# Computational notebook: a minibinder against a GNAT family N-acetyltransferase from Acinetobacter

Target, GNAT family N-acetyltransferase: MNSLNVFLLSISDAENTFNYLQDDELYLYILDVKYENIQQLRNRYQSLIDGSHNPNEEWMNWIIYSDFHKNYPIGTIQATVLKNEKKAYVGYVIYKKYWNQGYGYSALQWLENFLKEKDNVQYLEGYVAVS

Starting binder, the first parent: SREAERRAELQAVVDQGIVDIRARGEEEGLSEEQVERRIRQLRIAADFFLTALAVRARRDPPSVPPFPAIKAILERMASLIVRGRDVVIRLPLD

Predicted structure:
């Protein structure tokens, strides 16, 4: 049973997530660059929380924990809602330590359930840009 | 087992896509960084697609395609990424 505890991302989460983001294998599966220090990560989290300058675009970001790892984050979930297109780009990151335990499945399931209740979102997209 | 064989077949699609990206990158003169980025994108797309199908299998089993169709979709996604094309995996919420 892999239930998730999901919280809005805060800037202070950088302190508890930075070391997980130093794992080189993670970058085989995500497009972000590896942050050199906690301040860069705080700046990124601040930017995510500040959101888009486009009023038709809403950024949502969460930190996740599990029942088995209550004191440590296991990853993050993100959505970019495009209101005029009635869709959301979605993604999640599960830290390497917690791979192969069904948390990716749980993250996407949670996000689908969340977005089903949101006005003006009819589908989600996993978007993979080549360049 | 059948499930193990199916998983191996899907992994083989990804593995072949990686081979094809490297071969195409040499033909196109891509840098090692550009090749590795496409490989990363293939892994991301495959993981998201298969994870999304797993979620749908629990929620709405009749909406899940039969295995040959799943494999064909994954092969098409890999082919697009090999050729440097964007891939969008769309999931209706209704």
């Amino acid at each position: 049973m892999n239930s998730l505890n999901v919280f809005l991302l805060s800037i202070s989460d950088a302190e508890n997530t930075f070391n997980y983001l130093q794992d080189d294998e993670l970058y085989l599966y995500i497009l972000d660059v590896k942050y050199e220090n906690i301040q860069q990560l705080r700046n990124r989290y601040q930017s995510l929380i500040d959101g888009s300058h486009n009023p038709n675009e809403e950024w949502m970001n969460w930190i996740i924990y599990s029942d088995f790892h209550k004191n440590y984050p296991i990853g993050t979930i993100q959505a970019t809602v495009l209101k005029n297109e009635k869709k959301a780009y979605v993604g999640y990151v599960i830290y390497k330590k917690y791979w192969n335990q069904g948390y990716g499945y749980s993250a996407l399931q949670w996000l689908e359930n969340f977005l089903k209740e949101k006005d003006n979102v009819q589908y989600l997209e996993g978007y993979v840009a080549v360049s | 087992s059948r499930e193990a064989e199916r998983r191996a077949e899907l992994q083989a699609v990804v593995d072949q896509g990686i081979v094809d990206i490297r071969a195409r990158g040499e033909e196109e003169g891509l840098s090692e960084e550009q090749v590795e980025r496409r490989i990363r994108q293939l892994r991301i797309a495959a993981d998201f697609f298969l994870t999304a199908l797993a979620v749908r299998a629990r929620r709405d089993p009749p909406s899940v395609p039969p295995f040959p169709a799943i494999k064909a979709i994954l092969e098409r996604m890999a082919s697009l990424i090999v050729r440097g094309r964007d891939v969008v995996i769309r999931l209706p919420l209704d």

Every structure and every effect on binding given here was computed by a structure prediction model; none was measured in a laboratory.

## Trial 1: aspartate 86 to methionine

Binding to the target after aspartate 86 to methionine was predicted to be reduced, so the parent stayed as it was. Asp86 sits in the binder's loop just before its strand. In the parent, its side chain hydrogen-bonded to target Tyr127 and to the backbone of target Val130, and it also lay against Tyr127 and Ala129. With Met86 the model gave no placement it could trust, so the new contacts are unknown. A likely reason is that methionine, being uncharged and nonpolar, could not replace those hydrogen bonds.

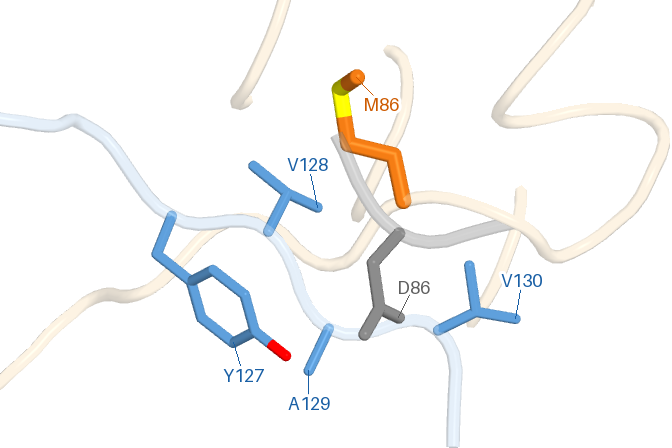
Close-up of aspartate 86 to methionine, the variant laid onto the earlier design's pose, with the old side chain in gray, the new one in orange and target residues Tyr127, Val128, Ala129 and Val130 in blue. Throughout, dashed lines are the polar contacts of just the one model drawn; the text goes by what most predictions agree on, which may be fewer bonds.

## Trial 2: arginine 58 to aspartate, with aspartate 94 to asparagine

It was arginine 58 to aspartate and aspartate 94 to asparagine whose consequences for binding were modelled here: binding worsened by a wide margin, and the parent was kept. Arg58, on the binder's second helix, had only grazed target Tyr105 and Gln109, while Asp94, the last residue, had no lasting contact. The variant's pose was too uncertain to read. So little contact was at stake that the contacts do not explain the size of the drop, and the two swaps cannot be separated.

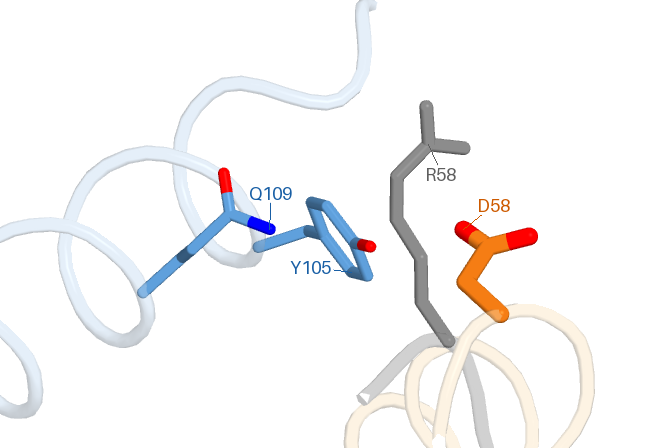
Close-up of arginine 58 to aspartate, the variant laid onto the earlier design's pose, with target residues Tyr105 and Gln109.

## Trial 3: arginine 58 to alanine

The swap of arginine 58 to alanine was likely an improvement, and the variant became the new parent. Where Arg58 had brushed target Tyr105 and Gln109, Ala58 kept only a light touch on Tyr105. Binding was thus predicted to gain while contact shrank. Perhaps a long charged side chain earned too little here to repay the cost of holding it near the interface, a cost that small, neutral alanine avoids.

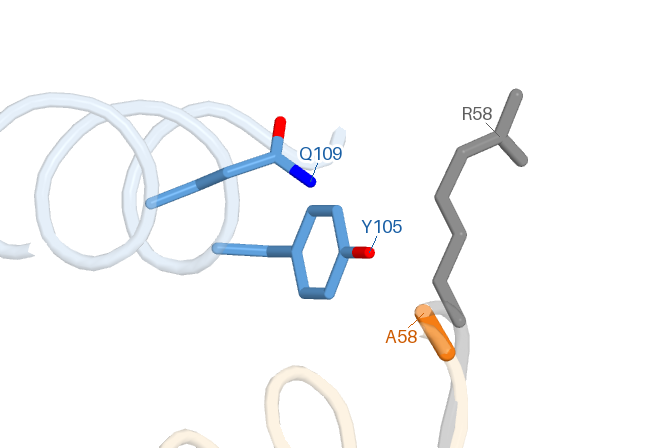
Close-up of arginine 58 to alanine, with target residues Tyr105 and Gln109.

## Trial 4: alanine 52 to leucine

Effect on affinity, alanine 52 to leucine: expected to be strongly detrimental. The parent, now carrying Ala58, was unchanged. Ala52 lies on the second helix and had just grazed target Leu108. Leu52 pressed against both Leu108 and Leu124, but binder Leu91 lost its own packing on Leu124. The larger side chain probably crowded a space that suited alanine, displacing a neighbor instead of adding to it.

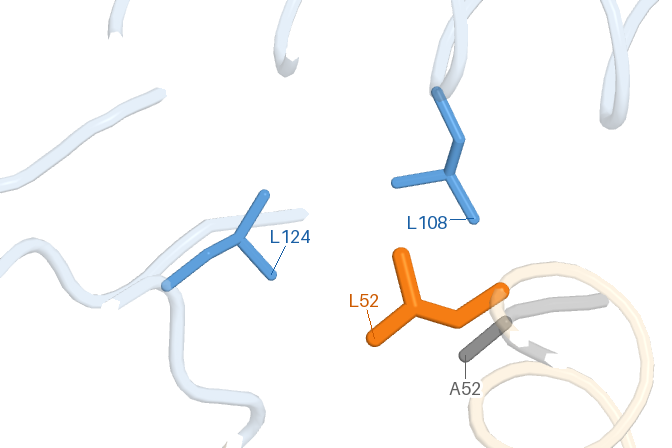
Close-up of alanine 52 to leucine, with target residues Leu108 and Leu124.

## Trial 5: glutamine 41 to arginine

Binding to the target after glutamine 41 to arginine was predicted to be reduced, and the parent was retained. Gln41, on the second helix, lay against target Val128 and Val130, and its side chain hydrogen-bonded to the backbone of Ala129. Arg41 kept all of this and added packing on target Leu31. The contacts therefore do not account for the loss; one possibility is the cost of placing a positive charge among nonpolar residues.

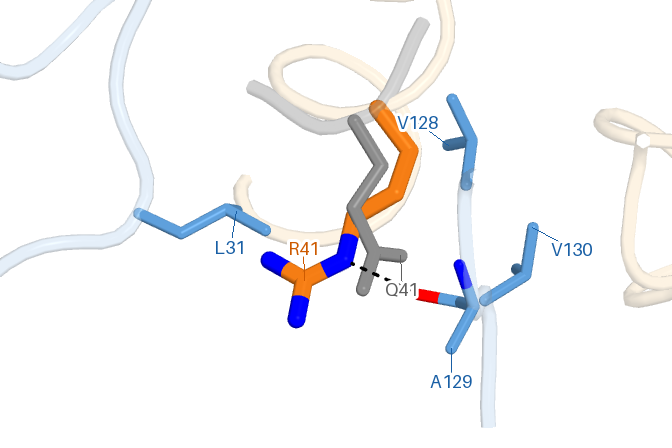
Close-up of glutamine 41 to arginine, with target residues Leu31, Val128, Ala129 and Val130.

## Trial 6: leucine 80 to arginine

It was leucine 80 to arginine whose consequences for binding were modelled here: binding improved, and Arg80 was carried into the new parent. This position is on the binder's third helix, and neither side chain had a steady contact with the target. Any benefit was therefore indirect. If the site faces water, charged arginine would suit it better than greasy leucine, but the contacts cannot confirm that.

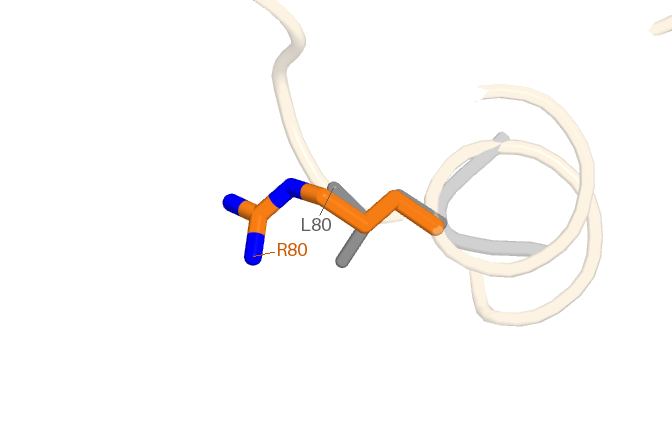
Close-up of leucine 80 to arginine, with no target residue close enough to be drawn.

## Trial 7: glycine 84 to proline, with valine 87 to isoleucine

The pair glycine 84 to proline and valine 87 to isoleucine was likely a severe setback, and the parent stood. Gly84, in the loop before the strand, had skimmed target Val130. Val87, at the start of the strand, paired backbone to backbone with target Val128. No trustworthy pose came back for the variant. Rigid proline may have disturbed the loop leading into that pairing, but isoleucine was changed alongside it and neither swap can be singled out.

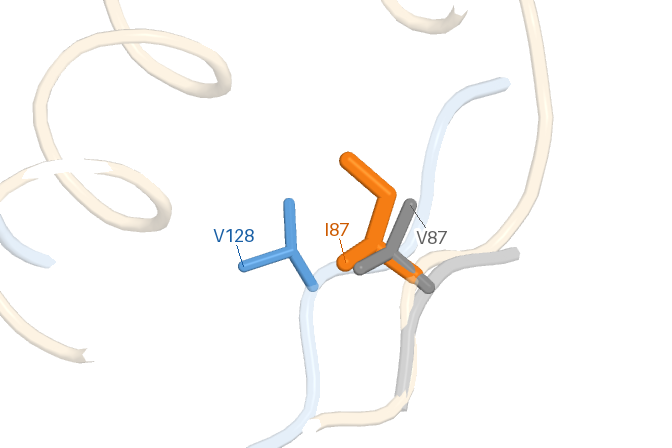
Close-up of valine 87 to isoleucine, with target residue Val128.

## Trial 8: aspartate 47 to proline, with arginine 90 to alanine

Effect on affinity, aspartate 47 to proline with arginine 90 to alanine: predicted to be heavily detrimental, leaving the parent in place. Asp47, on the second helix, had hydrogen-bonded to target Tyr92; Pro47 had no steady contact. Arg90, on the strand, had formed a salt bridge with target Glu125 and packed on Tyr123, despite lying near the like-charged Lys87 of the target. Ala90 kept only packing on Glu125. The whole binder also settled in a different pose. Proline commonly disrupts helices, which may have contributed, but the shares of the two swaps are unknown.

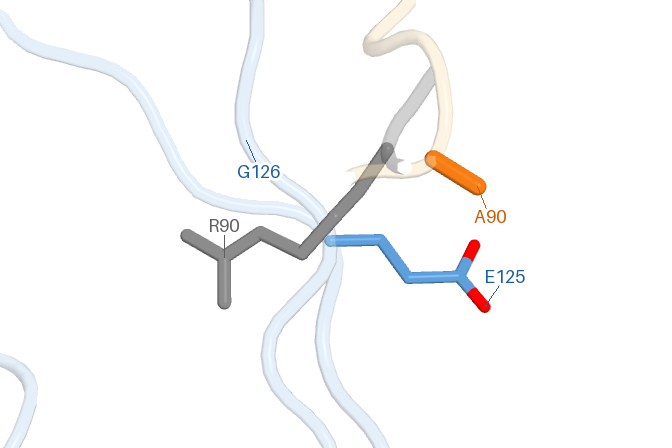
Close-up of arginine 90 to alanine, the old binder laid onto the new pose, with target residues Glu125 and Gly126.

## Trial 9: alanine 52 to leucine, with arginine 59 to methionine

Binding to the target after alanine 52 to leucine and arginine 59 to methionine was predicted to be much reduced, so neither was kept. Leu52 again packed on target Leu108 and Leu124. Arg59, further along the same helix, had bridged to target Glu112; uncharged Met59 could not, and rested on Asn113 instead. Binder Arg56 took up a salt bridge with Glu112, yet contacts from Arg43, Thr51 and Leu93 disappeared. The replacement bridge evidently did not make up for the combined losses in the model.

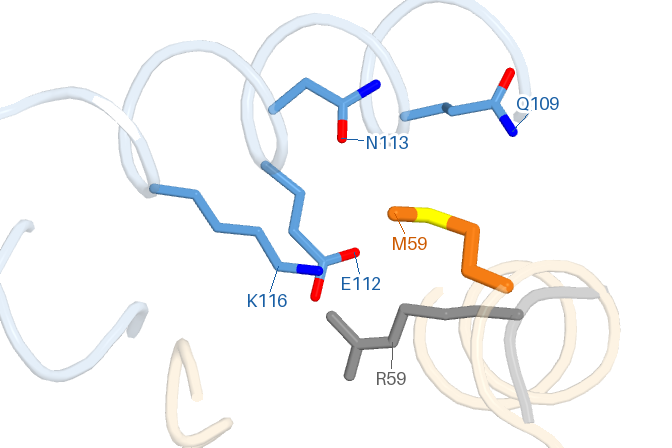
Close-up of arginine 59 to methionine, with target residues Gln109, Glu112, Asn113 and Lys116.

## Trial 10: isoleucine 44 to valine, with isoleucine 70 to leucine

It was isoleucine 44 to valine and isoleucine 70 to leucine whose consequences for binding were modelled here: binding improved, and both entered the new parent. On the second helix, Val44 packed on the same target residues as Ile44 had: Tyr29, Ile30 and Leu31. Residue 70, on the third helix, had no steady target contact before or after. Binder Gln41 gained a side-chain hydrogen bond to the backbone of target Val130. Slightly slimmer valine may fit as well as isoleucine, though the gain cannot be assigned to either swap.

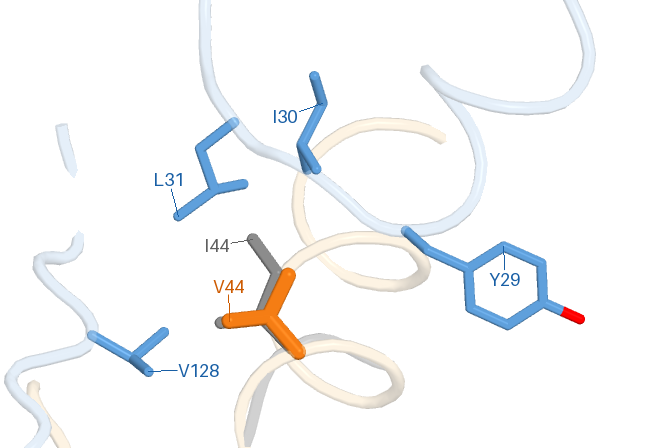
Close-up of isoleucine 44 to valine, with target residues Tyr29, Ile30, Leu31 and Val128.

## Trial 11: glutamate 5 to arginine, with alanine 52 to leucine

The pair glutamate 5 to arginine and alanine 52 to leucine was likely a setback, and the parent did not change. Residue 5, on the first helix, had no steady contact with the target in either form. Leu52 packed on target Leu108 only. Binder Leu91 gained packing on Glu112, while Phe48 lost its contact with Tyr92. Crowding by leucine is again a plausible reason, although the swap at residue 5 may have played a part.

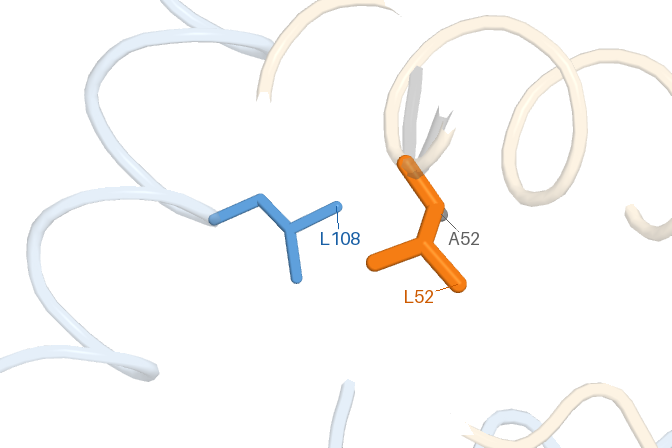
Close-up of alanine 52 to leucine, with target residue Leu108.

## Trial 12: isoleucine 89 to arginine

Effect on affinity, isoleucine 89 to arginine: expected to be severely detrimental, and the parent remained. Ile89, in the middle of the strand, paired through its backbone with the backbone of target Gly126. In the variant that pairing was gone, the binder sat in another pose, and Arg89 only grazed target Tyr29 and Ala129. A long, charged side chain probably does not suit a place that had held a nonpolar one.

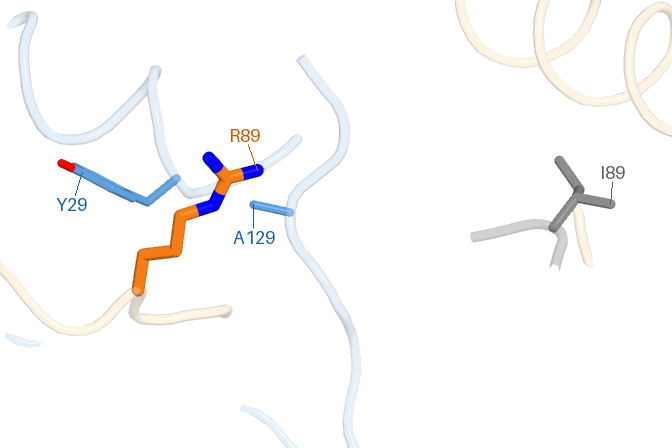
Close-up of isoleucine 89 to arginine, the old binder laid onto the new pose, with target residues Tyr29 and Ala129.

## Trial 13: glutamate 75 to glutamine, with methionine 77 to leucine

Binding to the target after glutamate 75 to glutamine and methionine 77 to leucine was predicted to be improved, and the pair joined the parent. Both residues are on the third helix, without steady target contact before or after. The one change at the interface was a loss: Gln41's hydrogen bond to the backbone of target Val130. The contacts do not explain the gain, and the swaps were not tested apart.

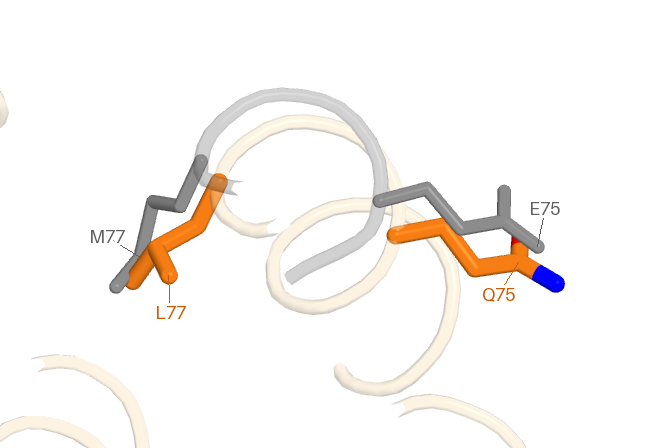
Close-up of glutamate 75 to glutamine and methionine 77 to leucine, with no target residue close enough to be drawn.

## Trial 14: phenylalanine 48 to lysine

It was phenylalanine 48 to lysine whose consequences for binding were modelled here: binding worsened greatly, and the parent was kept. Phe48, on the second helix, had packed on target Val90, Tyr92, Leu108, Glu125 and Gly126. Lys48 had no steady contact, and the binder shifted to a different pose. Charged lysine is a poor stand-in for a broad aromatic ring in a largely nonpolar pocket, which likely explains the drop.

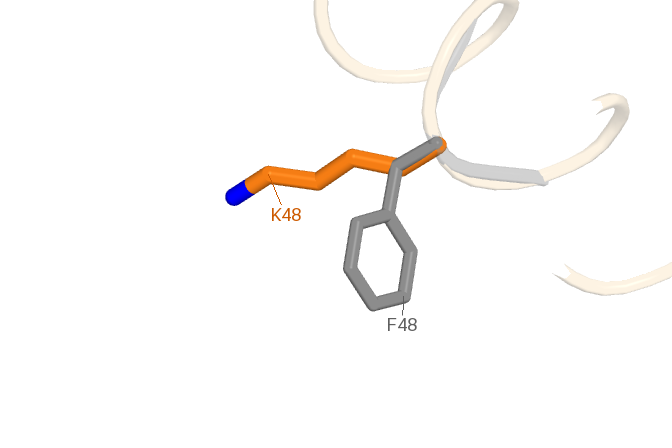
Close-up of phenylalanine 48 to lysine, the old binder laid onto the new pose, with no target residue close enough to be drawn.

## Trial 15: threonine 51 to alanine

The swap of threonine 51 to alanine was likely a major setback, and the parent held its place. Thr51, one turn along the helix from Phe48, had hydrogen-bonded to target Tyr92 and packed on Tyr105 and Leu108. Ala51 merely skimmed all three, and Phe48 lost its packing on Tyr92. Alanine has no hydroxyl group, so the missing hydrogen bond is a probable cause.

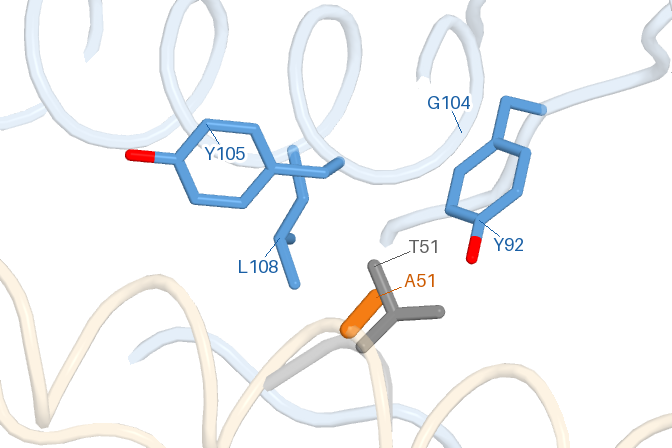
Close-up of threonine 51 to alanine, with target residues Tyr92, Gly104, Tyr105 and Leu108.

## Trial 16: arginine 40 to isoleucine, with arginine 90 to lysine

Effect on affinity, arginine 40 to isoleucine with arginine 90 to lysine: predicted to be markedly detrimental, so the parent was untouched. Arg40, on the second helix, had packed on target Leu28; Ile40 reached Leu28, Tyr29 and Leu31. Lys90 still packed on target Tyr123 and Glu125 but lost the salt bridge to Glu125. Val44 also lost its packing on Ile30 and Leu31, and Phe48 its packing on Tyr92. Isoleucine's added contacts may have come at its neighbors' expense, but the two swaps cannot be told apart.

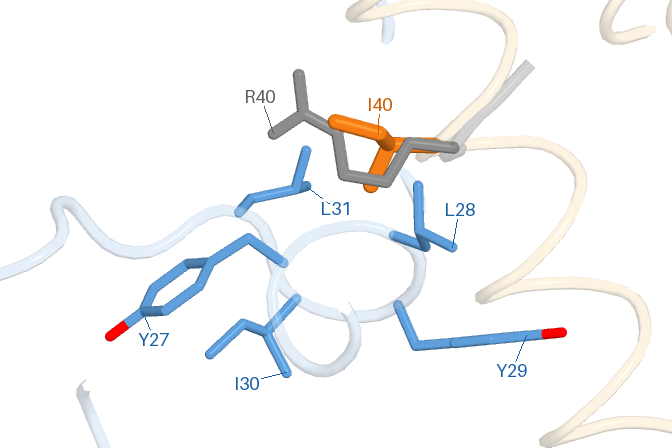
Close-up of arginine 40 to isoleucine, with target residues Tyr27, Leu28, Tyr29, Ile30 and Leu31.

## Trial 17: valine 44 to alanine

Binding to the target after valine 44 to alanine was predicted to be greatly reduced, and the parent was not replaced. Val44 had packed on target Ile30 and Leu31, whereas Ala44 only brushed Tyr29. Farther along the helix, Val55 lost its packing on Gln109. Alanine is probably too small to fill this nonpolar spot.

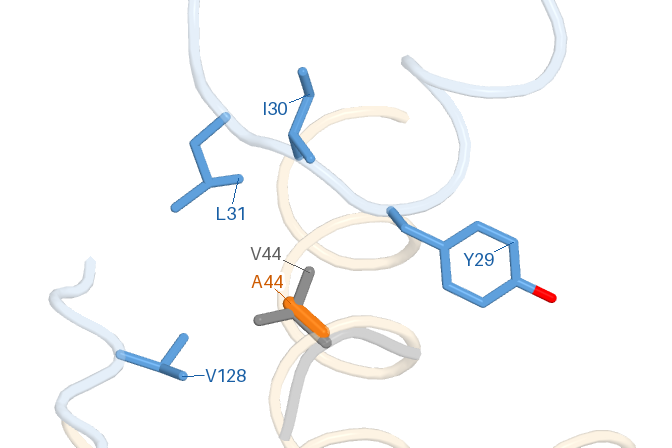
Close-up of valine 44 to alanine, with target residues Tyr29, Ile30, Leu31 and Val128.

## The best design

The best design overall was the parent set in trial 13. It carries Ala58, Arg80, Val44, Leu70, Gln75 and Leu77, and was predicted to bind far better than the start.

Final binder: SREAERRAELQAVVDQGIVDIRARGEEEGLSEEQVERRIRQLRVAADFFLTALAVRAARDPPSVPPFPALKAILQRLASRIVRGRDVVIRLPLD

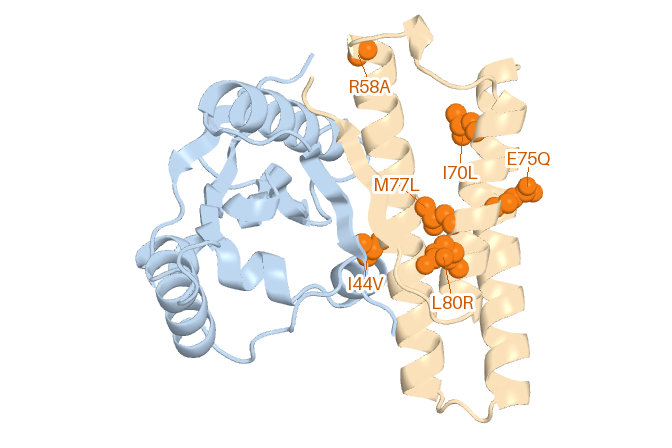
The whole final complex, with the target in pale blue, the binder in pale orange and the side chains that differ from the start as orange spheres.

## What this target wants from a binder

The predictions favor a binder that meets this target with two elements: its second helix and the strand near its end.

On the helix, position 48 wants a large aromatic side chain against target Val90, Tyr92 and Leu108; lysine there was predicted to fail. Position 51 wants threonine, which can both hydrogen-bond to Tyr92 and pack. Position 44 wants a mid-sized nonpolar residue against Ile30 and Leu31: alanine fell short, while valine did well, though only in a pair. Position 41 favors neutral glutamine over arginine. Positions 52 and 58 favor alanine. Leucine at 52 was predicted to hurt alone and in both pairs that included it.

On the strand, the backbone pairing of residues 87, 89 and 91 with target Val128, Gly126 and Leu124 appears worth protecting, and arginine at 89 is best avoided. Just before it, Asp86 should stay polar to serve Tyr127 and the backbone of Val130.

Charge seems useful where it meets its opposite: Arg59 with target Glu112, and Arg90 with Glu125. Both were changed only in pairs, so their individual worth is less certain. The same doubt covers proline at 47 or 84, though avoiding it is prudent.

Finally, three of the four predicted gains included swaps on the third helix, away from the target. Residues outside the interface deserve attention too, even when contacts cannot say why.